Client: Methionine stands out at this site, recurring along the strands that face my nanobody. The target is the copper chaperone PCu(A)C from Pseudomonadota: MKALVATAFLASAASLPAWAANVSVTDAWARATMPGQKVSAAYMQIRTDAPARLLSATSPVVPRVEVHEMKMDAGVMRMRQLQAVDLPAGKTVSLEPGGLHIMLMNLPKPIAAGDVIPLTLVIESGGVQQTVEVKAEARAPGKGTMHGH

The starting nanobody is: QVQLVESGGGLVQTGDSLRLSCAASGRTSSIWAMGWFRQAPGKERELVAAILILDGHTYYADFAKGRFTISRDNAKNMLYLRMSSLKPEDTAVYYCAALVISVTGTKFRTYQYWGQGTQVTVSS

The two are predicted to dock like this:
Amino acid sequence: MKALVATAFLASAASLPAWAANVSVTDAWARATMPGQKVSAAYMQIRTDAPARLLSATSPVVPRVEVHEMKMDAGVMRMRQLQAVDLPAGKTVSLEPGGLHIMLMNLPKPIAAGDVIPLTLVIESGGVQQTVEVKAEARAPGKGTMHGH
Amino acid sequence: QVQLVESGGGLVQTGDSLRLSCAASGRTSSIWAMGWFRQAPGKERELVAAILILDGHTYYADFAKGRFTISRDNAKNMLYLRMSSLKPEDTAVYYCAALVISVTGTKFRTYQYWGQGTQVTVSS
């Protein structure tokens, strides 16, 4: 739209571009597995400069990758697969333990602390899809605790 | 499949502490979360506490906050509930439960595997 000239400045809010949003991913990491575990998760912070949606994630080293939400529903913890995650313009969306996360399933081998899990995100904005490459470094499993003997 | 066996219940007095244990065995490789539930006579089963196995994130029912601690020994496939400052209203059968993620995804998941329960009785 040429009319953005419109805008002599004043029209700087006239419309969002029809092209891909600028996507920033920070703090990407994965959970290292315990012996015998065939599932894990990856986490990150996602920010976009235009309204967008995370549609899916894939990895060349993980056979099955799904985007999930964990939440408490009527006092019961529930988890579900999501078909998309909304990414409001200018807001950081957190994928974090106990909330939104990328599930890593059917793992062919253990994930060790320090391993790097390559992920490809598919993000849609304004009807345009783009891919975003992310490297999630694995961190040690959450602590087991030796309580109350 | 997954088997869960609770232990550590018993009769205690108000103000006492007690630790419940749950041994998990079988196909534990896809356990995502474990939890403790309780059911008093004539009441519905309710969540006490839950833990995400790999990241250690915990959840507590309001009545449990500050008094109960859920924990797991990942190497031993053991889940624990340490209960302190016990009250008569904590009297219930306590159940261990596991949420398993299979390679065949589902739209919604909640706890699929349950132990037989262990009785906790708190006398005044």

Consultant: Target Met77 meets binder Leu52, Tyr59 and Tyr111, while target Met79 meets binder Trp32 and Ile101. Numbering is sequential along each chain, not by an antibody scheme. Every structure and effect on binding here is computed rather than measured.

Client: Could Ser29His with Thr110Ile boost the binder's affinity?

Consultant: No, binding is predicted to fall. In CDR1, His29 keeps the backbone hydrogen bond to target Lys38 and also leans against it. In CDR3, Ile110 loses threonine's hydrogen bond to the target Met77 backbone. That may be the cost, though the mutations come together. The starting design remains the current lead.

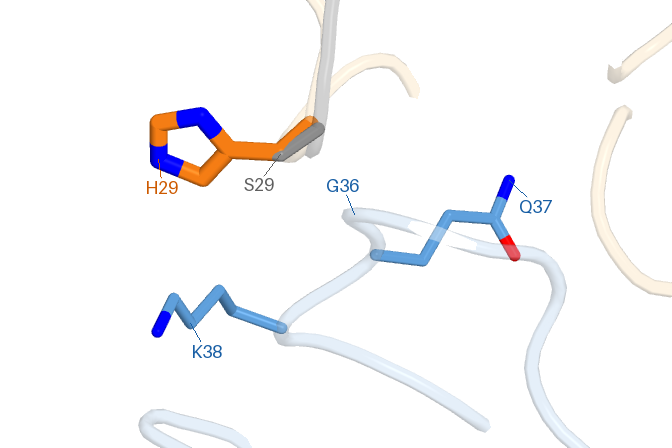
Ser29His near target Gly36, Gln37 and Lys38, with the old side chain gray, the new one orange and target residues blue. Each close-up shows one of several predicted models, with close polar atoms joined by dashes; a bond that most other predictions lack is treated as absent in the text.

Client: If you tried Leu54Gly, His57Trp and Ile101Lys, what would you anticipate?

Consultant: A steep predicted decline. This candidate has no reliable modelled pose, so its contacts are unknown. Glycine removes a CDR2 side chain lying against target Gln37, Val39 and Ser40, and tryptophan adds bulk beside target Gly98. Lysine brings a charge to target Met79, Met103 and Met105. Any of these could hurt.

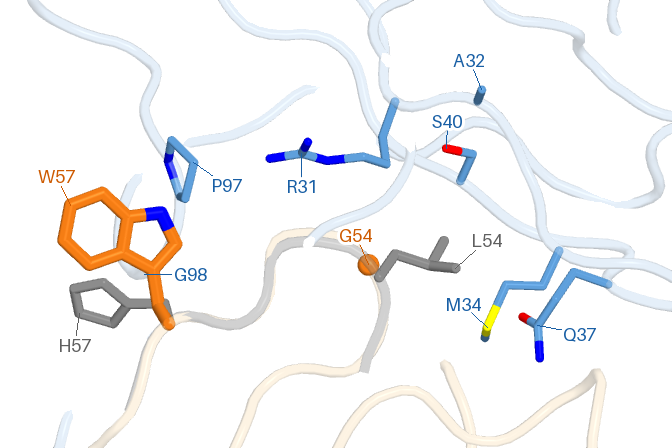
Leu54Gly and His57Trp, laid onto the earlier pose, near target Arg31, Gln37, Ser40 and Gly98.

Client: Weaker or stronger: the binder with Gly105Val and Lys107Glu?

Consultant: Much weaker, by prediction. The original CDR3 residues only graze the target, Gly105 at Glu66 and Lys107 at Met79 and Arg80, and the candidate has no dependable pose. Contacts don't explain this, though lost glycine flexibility or the reversed charge might.

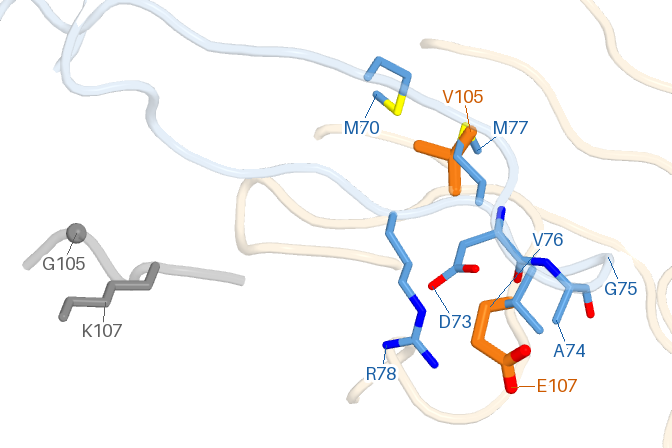
Gly105Val and Lys107Glu, laid onto the earlier pose, with target Met70, Asp73, Met77 and Arg78.

Client: Hypothetically, would Ser102Met make binding worse or better?

Consultant: Neither, in the model. Both side chains only brush target Arg64. Nearby CDR3 residues gain hydrogen bonds to target Arg64 and Gln81, while binder Trp32 loses target Val39. The mutation isn't kept.

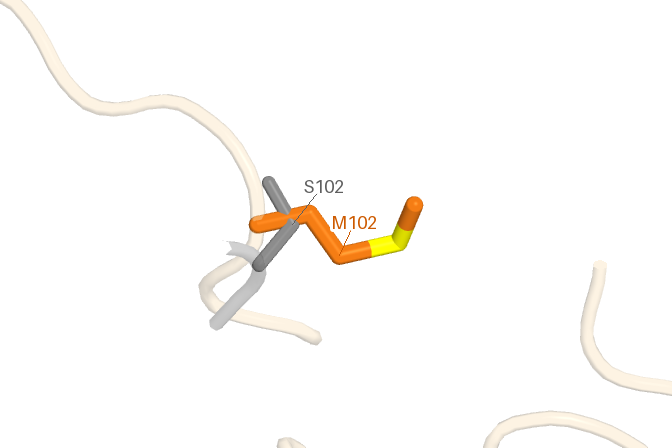
Ser102Met, with no target residue close enough to draw.

Client: Good or bad for binding: Ile53Val with Ile101Val?

Consultant: Good, by prediction, and this becomes the current lead. Each mutation trims one carbon. Val101 still reaches target Met79, Met103 and Met105. In CDR2, Val53 lightly touches target Met34 and Gln37, where isoleucine has no steady contact. Binder Thr28 also gains a backbone hydrogen bond to target Gln37.

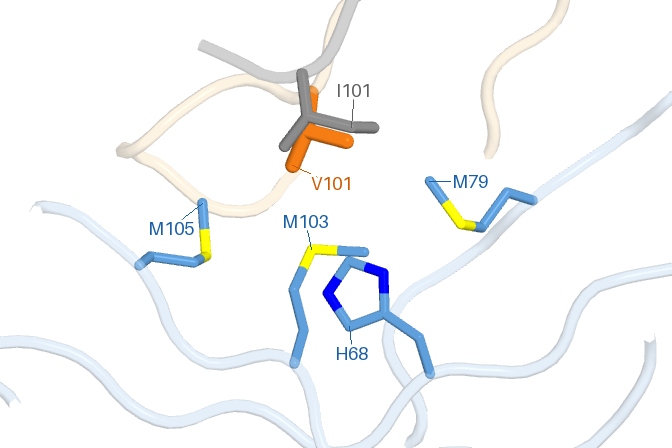
Ile101Val beside target His68, Met79, Met103 and Met105.

Client: Could the reversal Val53Ile, on its own, boost binding?

Consultant: No, binding is predicted to weaken. The light contacts with target Met34 and Gln37 disappear. This isolates position 53 and supports keeping valine, although such faint contacts hardly explain the preference.

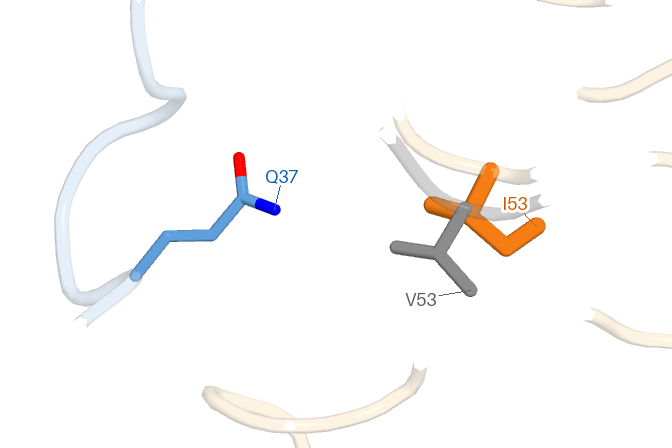
Val53Ile near target Gln37.

Client: What would you anticipate from Val53Leu with Tyr59His?

Consultant: Essentially no predicted change. Leu53 still grazes target Gln37, and the smaller His59, also in CDR2, keeps target Met72 but loses Met77. The pair seems tolerated but isn't carried forward.

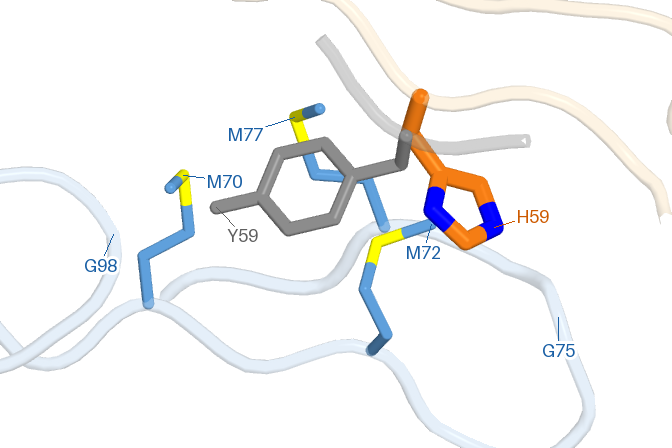
Tyr59His with target Met70, Met72 and Met77.

Client: Weaker or stronger with Leu52Met, Leu99Ala and Val101Trp?

Consultant: Far weaker, the model suggests. Met52 adds target Met79 to its contacts and Trp101 adds target His68, while Ala99 gives up a light touch on target Met77 and Met79. Meanwhile CDR1 loses its hydrogen bonds to target Gln37 and Lys38. Added bulk may shift the binder, but no single mutation can be blamed.

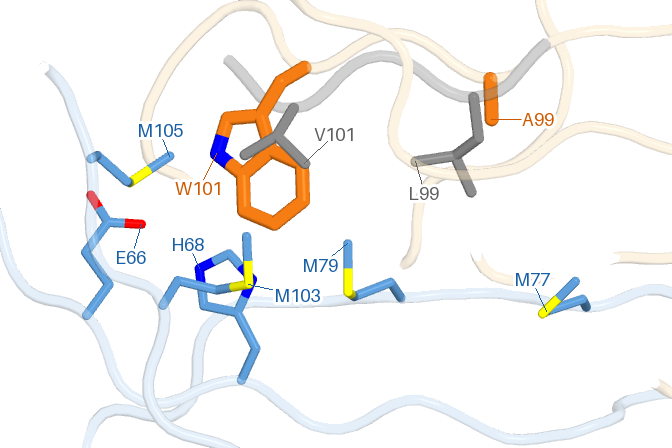
Val101Trp and Leu99Ala with target His68, Met77, Met79, Met103 and Met105.

Client: Would Thr28Leu with Ser30Ile make the binder worse or better?

Consultant: Neither is expected. Position 28 loses its backbone hydrogen bond to target Gln37, and position 30 its faint contact with target Gln37 and Val39. Neither hydrophobic replacement finds a steady partner, so that bond looks dispensable here. The current lead stands.

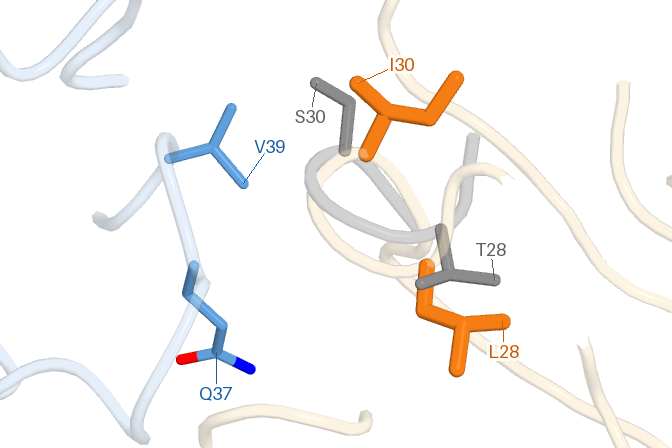
Thr28Leu and Ser30Ile near target Gln37 and Val39.

Client: Good or bad: Val53Glu with Phe108Asn?

Consultant: Very bad for predicted binding. In CDR3, Phe108 lies along target Arg78, Met79 and Arg80, a stretch that the small, polar asparagine only skims. Glu53 brings a charge but merely grazes target Gln37, and CDR1 loses its hydrogen bonds to target Gln37 and Lys38. Either mutation could be responsible.

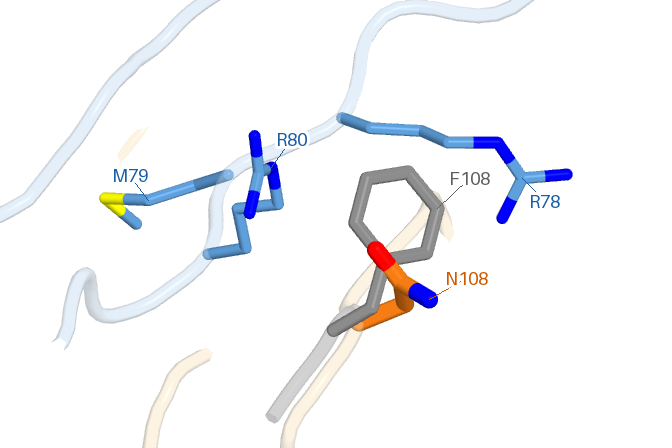
Phe108Asn beside target Arg78, Met79 and Arg80.

Client: Could Val103Asp boost affinity?

Consultant: No, predicted binding stays level. Valine has no steady contact at this CDR3 position, whereas Asp103 makes a backbone hydrogen bond to target Arg64. Binder Lys107 also pairs backbones with target Gln81, but binder Phe108 loses target Met79. The current lead is unchanged.

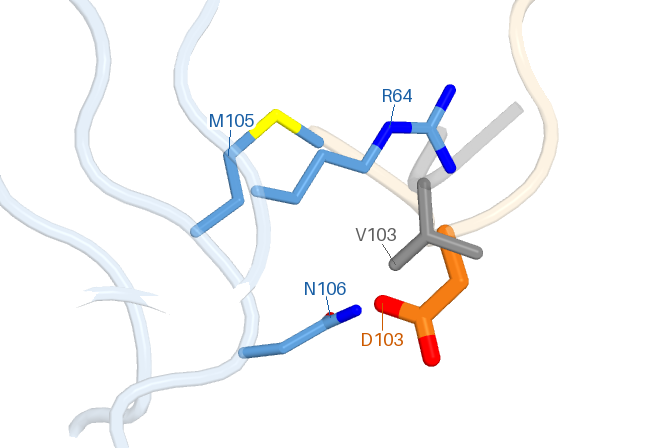
Val103Asp with target Arg64, Met105 and Asn106.

Client: If you combined His57Tyr, Val103Asp and Arg109Tyr, what would you anticipate?

Consultant: A predicted improvement, and all three enter the current lead. In CDR2, Tyr57 rests against target Pro97, where histidine has no stable contact. Tyr109 keeps the backbone hydrogen bond to target Met79 and adds packing against that residue and target His68. Since Val103Asp alone is neutral, one or both tyrosines probably contribute, perhaps by covering nonpolar surface with their rings.

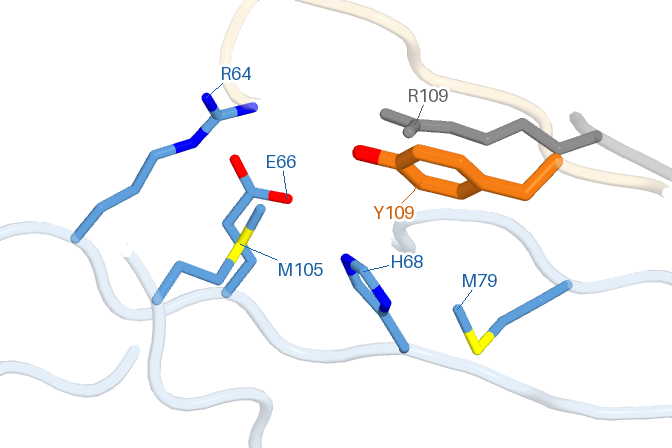
Arg109Tyr with target Arg64, Glu66, His68 and Met79.

Client: Weaker or stronger with Ser30Asn?

Consultant: Stronger in the prediction, so it joins the current lead. Serine only brushes target Gln37 and Val39, while the longer asparagine settles against Val39. Binder Leu99 also gains target Met77, though Tyr109 loses target His68. Size alone seems insufficient, since isoleucine finds no steady contact here in the earlier paired candidate.

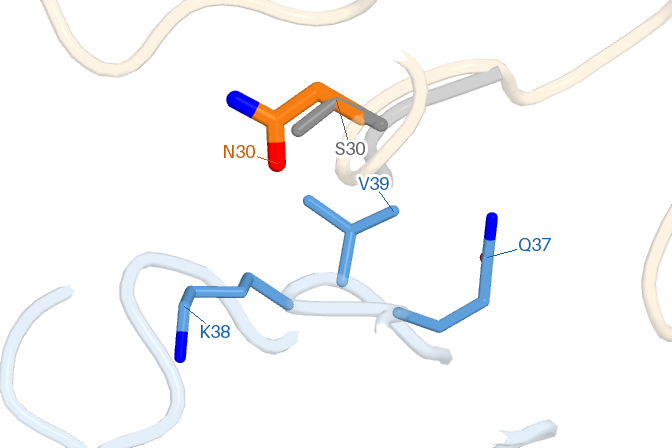
Ser30Asn beside target Gln37, Lys38 and Val39.

Client: Hypothetically, would Gly56Leu, Tyr59Leu and Tyr109Glu make binding worse or better?

Consultant: Much worse, as computed. Leu56 gains contact with target Gly142 and Lys143, but Leu59 loses target Met70 and His147. Glu109 gives up both the packing and the backbone hydrogen bond at target Met79. A carboxylate plausibly suits that methionine poorly, though its effect isn't isolated.

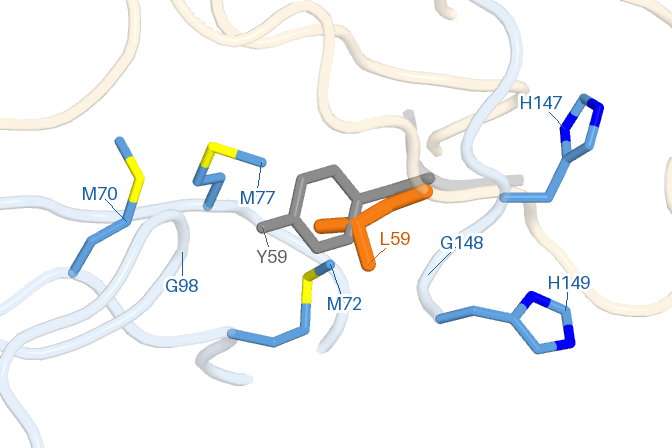
Tyr59Leu with target Met70, Met72, Met77 and His147.

Client: Good or bad for binding: Val53Ser with Leu54Ile?

Consultant: Bad, by prediction. Ser53 keeps valine's light contacts, so the clearer change is next door. Leu54 nestles among target Arg31, Thr33, Met34, Gln37 and Ser40, with a backbone hydrogen bond to Gly142. Ile54 instead meets target Val39, Ser40 and Ala41, without that bond. Branching closer to the backbone may fit less well, though serine could share the blame.

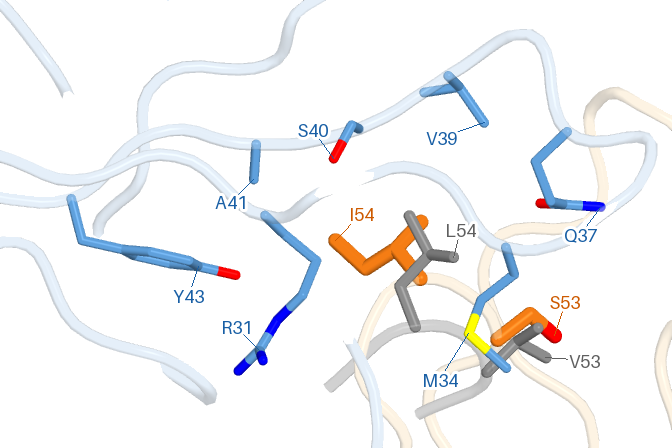
Leu54Ile and Val53Ser with target Arg31, Met34, Gln37, Val39, Ser40 and Ala41.

Client: Could Leu54Trp boost binding?

Consultant: No, a large drop is predicted. Tryptophan leaves most of leucine's partners and lies against target Trp29, Arg31, Ala140 and Pro141. Neighbouring binder Asp55 loses its salt bridge with target Arg31 and its hydrogen bond to target Tyr43. The ring appears too large for leucine's niche, so Leu54 stays.

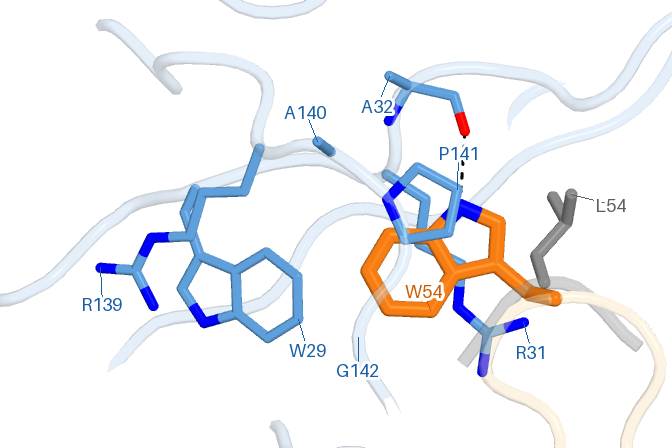
Leu54Trp with target Trp29, Arg31, Ala32, Ala140 and Pro141.

Client: What would you anticipate from Tyr57Asn with Tyr111Phe?

Consultant: An improvement in predicted binding, and both are kept. Asn57 only grazes target Pro97, giving up tyrosine's packing there and at target Thr145 and His147. In CDR3, Phe111 holds target Met77 without the hydroxyl. Binder Leu47 regains target Met72, and Tyr109 regains target His68. The binder may sit better overall, but the mutated residues' own contacts don't explain the gain.

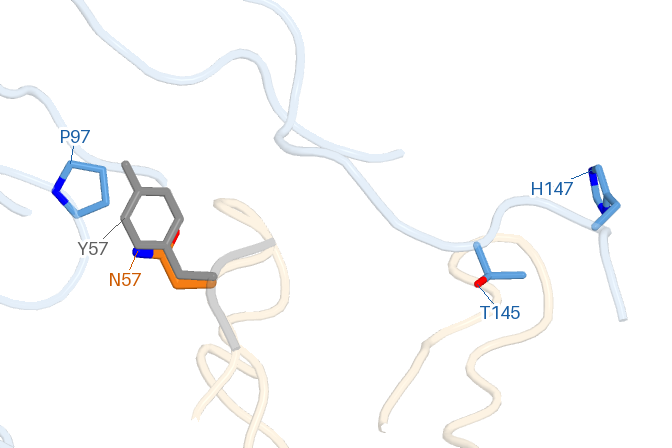
Tyr57Asn with target Pro97, Thr145 and His147.

Client: Which design comes out best overall?

Consultant: That candidate, which carries Ser30Asn, Ile53Val, His57Asn, Ile101Val, Val103Asp, Arg109Tyr and Tyr111Phe. It is predicted to bind far better than the start, with a confidently modelled interface: QVQLVESGGGLVQTGDSLRLSCAASGRTSNIWAMGWFRQAPGKERELVAAILVLDGNTYYADFAKGRFTISRDNAKNMLYLRMSSLKPEDTAVYYCAALVVSDTGTKFYTFQYWGQGTQVTVSS

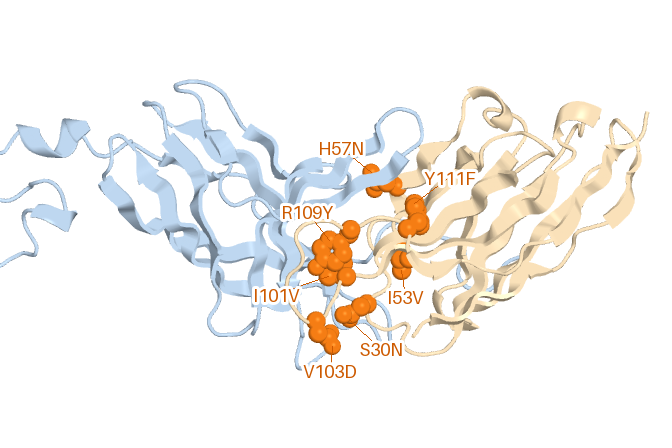
The whole final complex, with the target pale blue, the binder pale orange and side chains that differ from the start as orange spheres.

Client: So what does this target want from a binder?

Consultant: The predictions favor hydrophobic and aromatic side chains over its methionines. Binder Leu52, Tyr59, Leu99 and Phe111 gather around target Met77, and framework Leu47 meets target Met72. Binder Trp32 covers target Met79 and Met103, and a compact Val101 meets target Met105. CDR3 positions 107, 109 and 110 hydrogen-bond to the target backbone at Gln81, Met79 and Met77, with aromatic binder residues at 108 and 109.

Around target Arg31 and the loop that follows, they favor binder leucine at 54 and aspartate at 55, whose carboxylate can engage target Arg31 and Tyr43. Binder Val53 and Asn30 each have support from a single mutation, while position 57 needs no ring.

They disfavor tryptophan at 54 and isoleucine at 53. Less certainly, because the mutations come in groups, they argue against charge or bulk at 101, asparagine at 108, glutamate at 109, isoleucine at 110, and Gly105Val with Lys107Glu. New contacts alone don't ensure better predicted binding, particularly when existing hydrogen bonds are lost along the way.